# Mutating a helical minibinder against Nuclear receptor 2C2-associated protein

The starting design is a 64-residue minibinder that lays two helices across a surface made mostly of loops. Its target is Nuclear receptor 2C2-associated protein from the obscura subgroup.

Target: MNVLTNVKFTCRVSSVLNKDVKQYGKQYMFDQNDDTSWSSDEGTPQWIIMTLDEPQTVTGLSLQFQGGFSGQQFTALVYSHSREGEPTYQETFYPEDINSPQRFYFKDASLTKSCSKIKLVFESMSDLFGRIIVYNFQILS

Starting design: MSERERYFNRALEFARREARRLRREGASDEAIRRFLRRRYKHLYVAGDLSLEDIEEIVEEALSE

This is the structural model for those sequences.
Amino acid sequence: MNVLTNVKFTCRVSSVLNKDVKQYGKQYMFDQNDDTSWSSDEGTPQWIIMTLDEPQTVTGLSLQFQGGFSGQQFTALVYSHSREGEPTYQETFYPEDINSPQRFYFKDASLTKSCSKIKLVFESMSDLFGRIIVYNFQILS
Amino acid sequence: MSERERYFNRALEFARREARRLRREGASDEAIRRFLRRRYKHLYVAGDLSLEDIEEIVEEALSE
């Protein structure tokens, strides 16, 4: 179950290809449209920060990349509070370089029961220049 | 191999898989061409490939 359908949220991303937010902005991770995506500019790391207006119980993530522009390794940092502080949980994942959606479940979801903020840090990408393309991003309950 | 060749070959590999899937789902060749053009336009925008390269990828993916 995607918690983003049940709660108001804000999203920030590390970069956008050519700064063209109209064509490649963060909003395209959430529009359920196969034709639109967030496409980053070059560089490492790339990141996504989600801030939820109300705490949510979360168990995992769903990400759909473009093959050839996937995150090869990312760390998810889960916070019980959206303000300054240390994460209550973190875990590193290693996606496959494929076009289909992939799900990533936290090994210890007892520490992610009250999520107010989540940060994904993509340390490496399949693209040589560190670009990432995400068609869909969900936070799972 | 060159950076251009690397991007071309990698895009073609994924485009072939996408074309086969869409054909199995009943999409026409024209619908597949439109999908692949949209899917790979970012390579031109970023300067990785030319528009001619994108068209070649699309047609080669359909020929499989």

On helix 1, Y7 rests against target F69 and F129, while F14 and E18 reach target D97 and N99. On helix 2, H42, L43 and V45 cover a hydrophobic patch of target L17, Y24, F69 and I133. Binder D48, in the following loop, pairs with target R131.

All structures and outcomes here are computed, so they are plausible but untested. Each variant is made from, and compared with, the best design up to that point, called the working design. Mutations are always in the binder.

## R10→K

R10, on helix 1, forms a salt bridge with target D97. Lysine is predicted to leave binding about the same and is not kept. It retains the bridge and touches target G68, suggesting that either positive side chain serves.

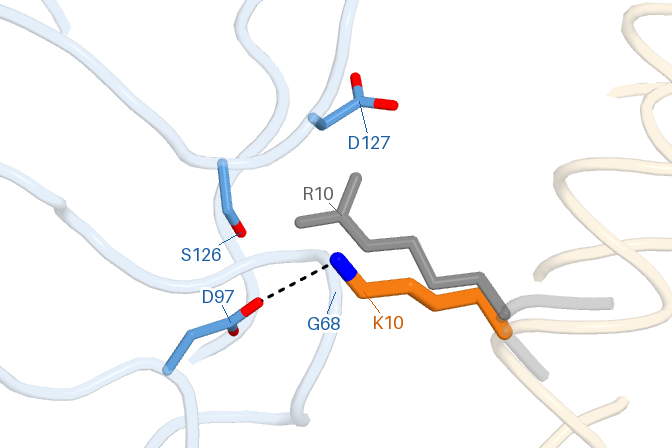
R10→K, with the old side chain gray, the new one orange, and target G68, D97 and D127 blue. Only one of the repeated predictions is pictured each time, with dashes for its possible hydrogen bonds; some don't hold up in repeat predictions, and the text doesn't count them.

## F14→Y, E18→D, H42→F and D48→E

F14 touches target G67 and D97, and E18 touches target N99. H42 hydrogen-bonds to target Q66 beside F69 and I133, while D48 pairs with target R131.

The combination is computed to be favorable and becomes the working design. Y14 hydrogen-bonds to target D97, and D18 to target N99. F42 trades its hydrogen bond for contact with target Y24, and E48 keeps the salt bridge. Better hydrophobic coverage and new hydrogen bonds may both contribute, but no mutation can be credited alone.

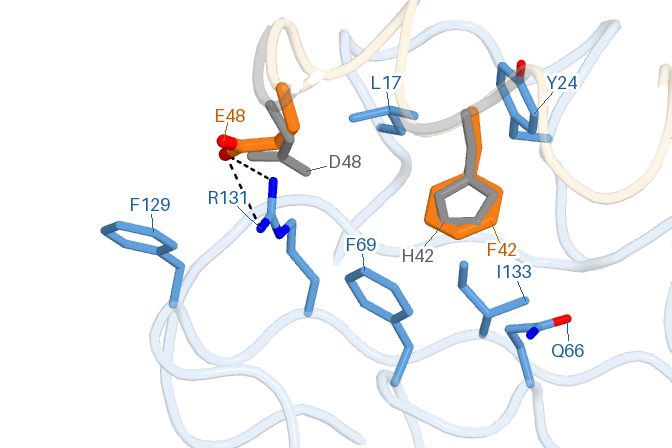
H42→F and D48→E with target Y24, Q66, F69, R131 and I133.

## R38→K

R38, on helix 2, makes a salt bridge with target D35. Predicted binding hardly moves, so arginine stays. Lysine makes the same bridge, which probably explains the tolerance.

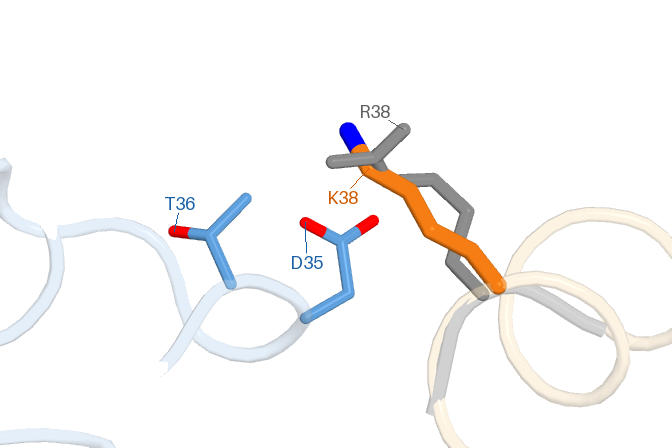
R38→K beside target D35 and T36.

## E48→K

E48 lies against target R131 and pairs with its charge. Lysine is predicted to destabilize the complex severely and is discarded. The binder can no longer be placed reliably, probably because attraction to the arginine becomes repulsion.

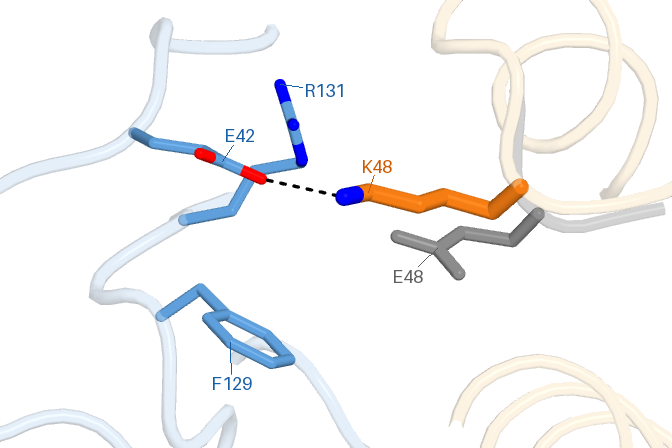
E48→K with target E42, F129 and R131.

## R39→K

R39, on helix 2, hydrogen-bonds to target Y135 and the backbone of target D34. This variant is expected to be a much weaker binder and is dropped. K39 touches target D35 and Y135 without those bonds, and binder Y14 and D18 lose their hydrogen bonds too. Positive charge alone seems insufficient here.

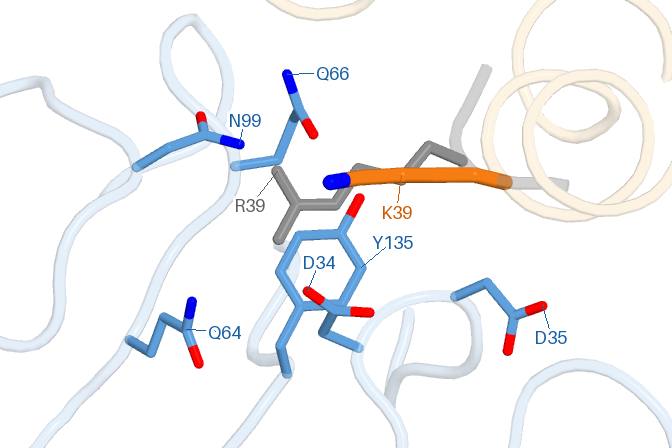
R39→K with target D34, D35, Q66 and Y135.

## R6→Y

R6, on helix 1, only grazes target L128. Tyrosine is predicted to stabilize the complex and is carried forward. Its ring settles against L128, and binder Y7 regains contact with target F129. An aromatic face likely suits this hydrophobic loop better than a charged group does.

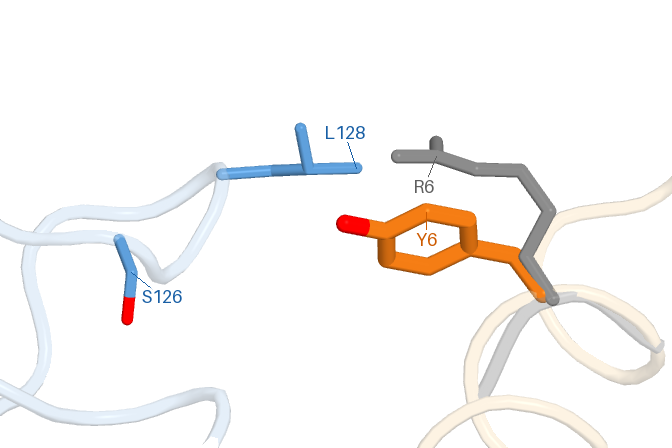
R6→Y beside target S126 and L128.

## E3→F, R38→Y, V45→K and E48→W

E3 touches target F129, and V45 touches target L17 and Y24. R38 and E48 pair with target D35 and R131, respectively.

Together the mutations are computed to be highly unfavorable and are rejected. No dependable bound arrangement emerges. Lost salt bridges and a charge on the hydrophobic patch are plausible causes that cannot be separated.

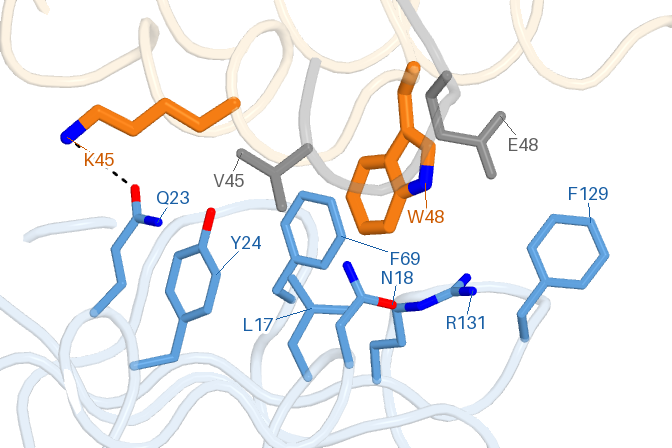
V45→K and E48→W with target L17, Y24, F129 and R131.

## Y6→E and R10→K

Y6 covers target L128, and R10 pairs with target D97. The variant is predicted to bind more weakly and is set aside. E6 makes no lasting contact, while K10 touches target G68 without a salt bridge. Since R10→K alone is neutral in the starting design, losing the ring is the likelier cause.

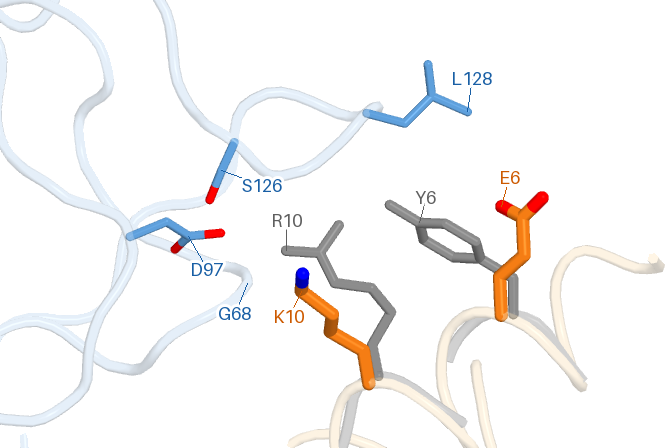
Y6→E and R10→K with target G68, D97 and L128.

## R39→L and V45→R

R39 hydrogen-bonds to target D34 and Y135, and V45 sits against target L17 and Y24. This pair is expected to hurt greatly, so neither is kept. The binder's position becomes uncertain. Both swaps may be mismatches, with a nonpolar side chain among polar partners and a bulky charge on a hydrophobic surface.

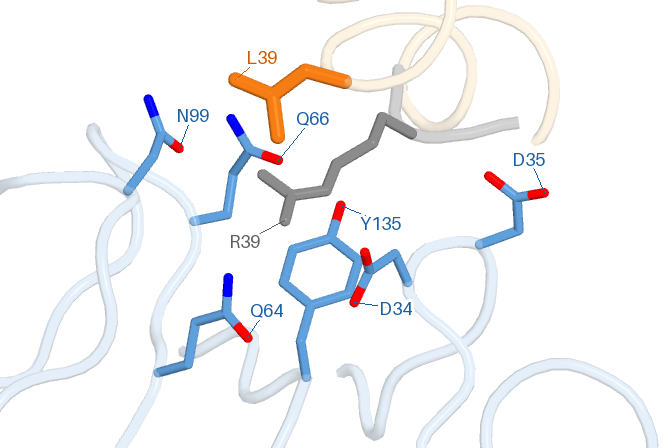
R39→L with target D34, Q66 and Y135.

## L43→D

L43, on helix 2, contacts target F69. With aspartate, the design is predicted to bind far more weakly, and leucine stays. No reliable complex results, probably because a carboxylate gives up water beside the phenyl ring and gains little in return.

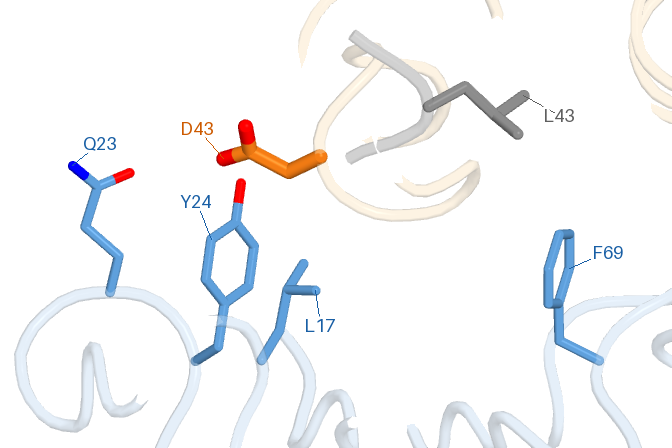
L43→D, overlaid on the earlier design's pose, with target L17, Y24 and F69.

## R38→K with Y6 present

R38 still pairs with target D35. Lysine is computed to be about neutral and is not adopted. It touches D35 without a salt bridge, suggesting that this bridge is dispensable.

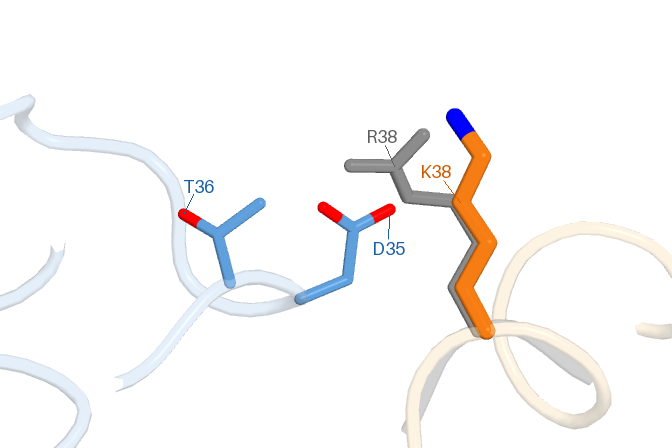
R38→K near target D35 and T36.

## E3→R and R10→K

On helix 1, E3 touches target F129 and R10 pairs with target D97. The variant is predicted to bind more tightly and becomes the working design.

R3 keeps the F129 contact and forms a salt bridge with target E42, although it also nears the positive target R131. K10 switches to target D127, touches target F69 and hydrogen-bonds to the backbone of target G68. Binder Y6 gains a hydrogen bond to the backbone of target L128. Better charge matching is a likely reason, but R3 is not tested alone, and the two may cooperate.

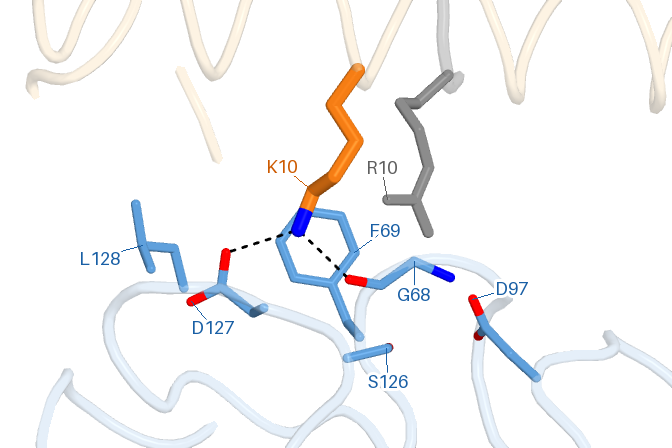
R10→K with target G68, F69, D97 and D127.

## Y7→S, K10→H, L43→M and E48→F

Y7 touches target F69 and F129 and hydrogen-bonds to target D127 and R131. K10 and E48 pair with those same charged residues, while L43 touches target F69.

The set is predicted to destabilize the complex greatly and is dropped. S7 scarcely reaches the target. H10, M43 and F48 remain in contact, but the salt bridges at 10 and 48 disappear. Losing these along with the tyrosine ring probably outweighs the new contacts.

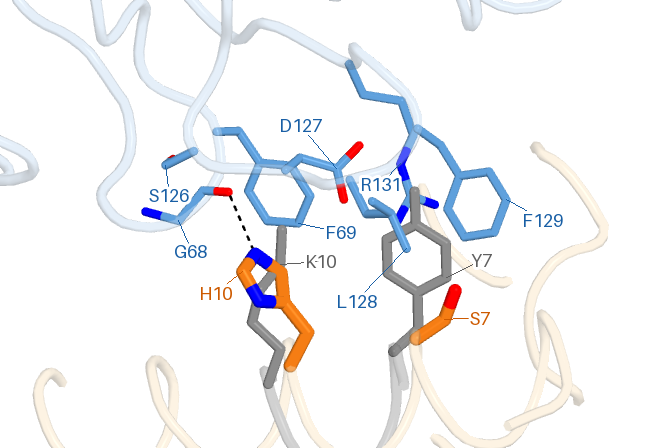
Y7→S and K10→H with target G68, F69, D127, F129 and R131.

## Y6→K and E48→Y

Y6 lies against target L128 and F129, and E48 pairs with target R131. A much weaker binder is expected, and the working design stands. K6 has no stable partner. Y48 hydrogen-bonds to target E42 and R131 but supplies no negative charge. The missing ring at 6, the missing charge at 48, or both could be responsible.

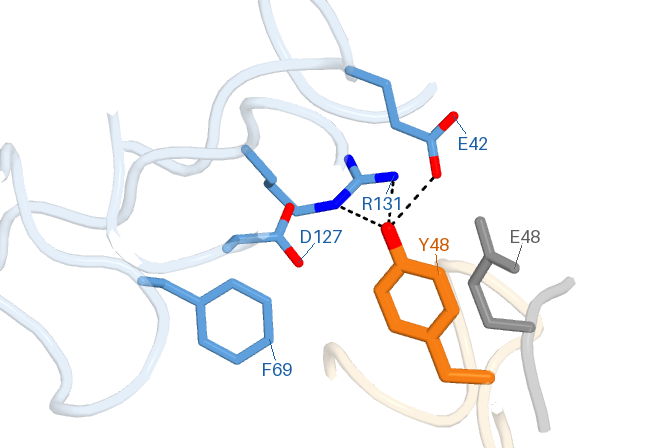
E48→Y with target E42, F69, D127 and R131.

## E48→D

E48 pairs with target R131 while lying near the negative target E42. Shortening it leaves predicted binding essentially unchanged, so glutamate remains. D48 preserves the bridge, suggesting that charge matters more than length.

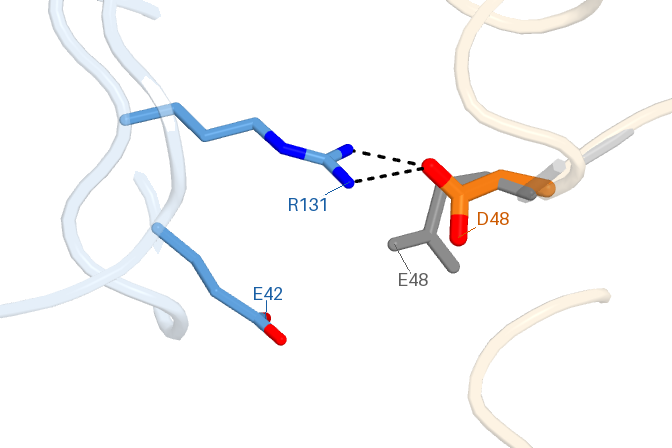
E48→D beside target E42 and R131.

## R39→H

R39 now touches and hydrogen-bonds to target Q66 and Y135. Histidine is expected neither to help nor to hurt and is not kept. It also hydrogen-bonds to both. A flat, hydrogen-bonding group, which arginine and histidine share and lysine and leucine lack, may be what fits here.

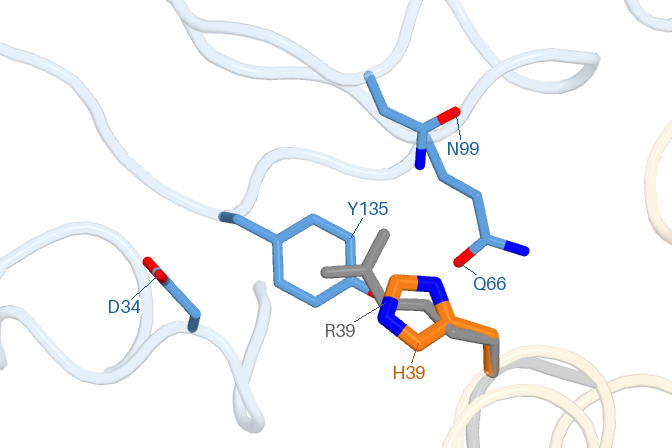
R39→H with target D34, Q66 and Y135.

## Y7→F

Y7 hydrogen-bonds to target D127 and R131, with its ring against target F69 and F129. Removing the hydroxyl is computed to make little difference, and tyrosine stays. F7 loses the hydrogen bonds but keeps the aromatic contacts, so the ring appears to matter most.

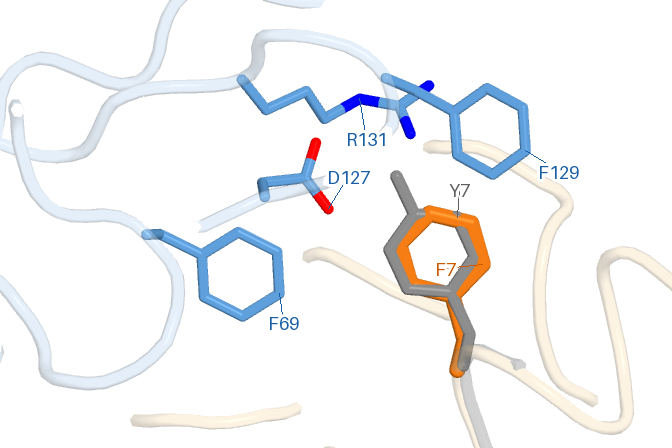
Y7→F with target F69, D127, F129 and R131.

## Y6→F, Y14→P, Y40→R and F42→Y

Y6 hydrogen-bonds to the backbone of target L128, and Y14 to target D97. On helix 2, Y40 just brushes target Q66, while F42 covers target L17, Y24, F69 and I133.

The combination is computed to be strongly unfavorable and is discarded. With no trustworthy bound structure, contacts cannot explain why. Proline may disrupt helix 1, and a hydroxyl at 42 may fit the hydrophobic patch poorly, but neither is isolated.

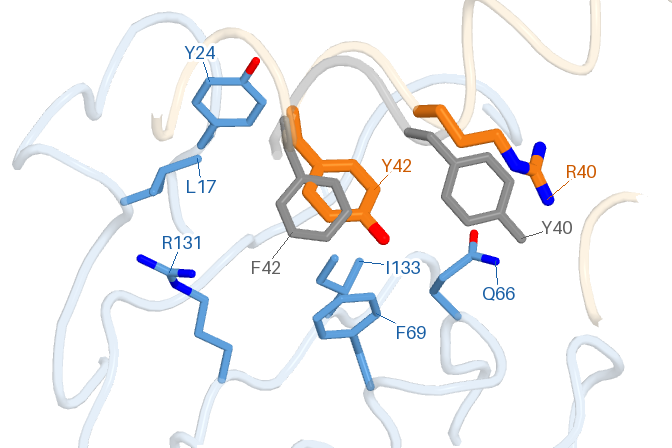
Y40→R and F42→Y with target L17, Y24, Q66, F69 and I133.

## The final design

The best design overall carries E3→R, R6→Y, R10→K, F14→Y, E18→D, H42→F and D48→E. It is predicted to bind far more tightly than the starting design, through a confidently modelled interface.

Final design: MSRREYYFNKALEYARRDARRLRREGASDEAIRRFLRRRYKFLYVAGELSLEDIEEIVEEALSE

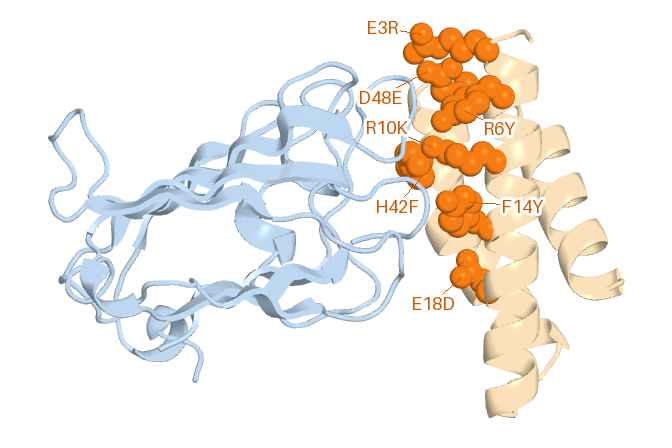
The final complex, with the target pale blue, the binder pale orange and side chains that differ from the start as orange spheres.

## What this target wants from a binder

The predictions favor a hydrophobic center. Aromatic rings at binder positions 6 and 7 cover target L128, F129 and F69, while binder F42, L43 and V45 cover the patch around target Y24 and F69.

Around that center, they favor matched polar groups, most clearly an acid of either length at 48 facing target R131. Binder R3 and K10 suit target E42 and D127, and binder Y14 and D18 hydrogen-bond to target D97 and N99, although these gains appear only in combinations. Position 39 accepts arginine or histidine, and position 38 accepts arginine or lysine.

The predictions argue directly against lysine at 39 or 48 and aspartate at 43. Combined mutations suggest, less firmly, avoiding charges at 6 or 45, a small residue at 7, aromatics at 48 and proline within helix 1.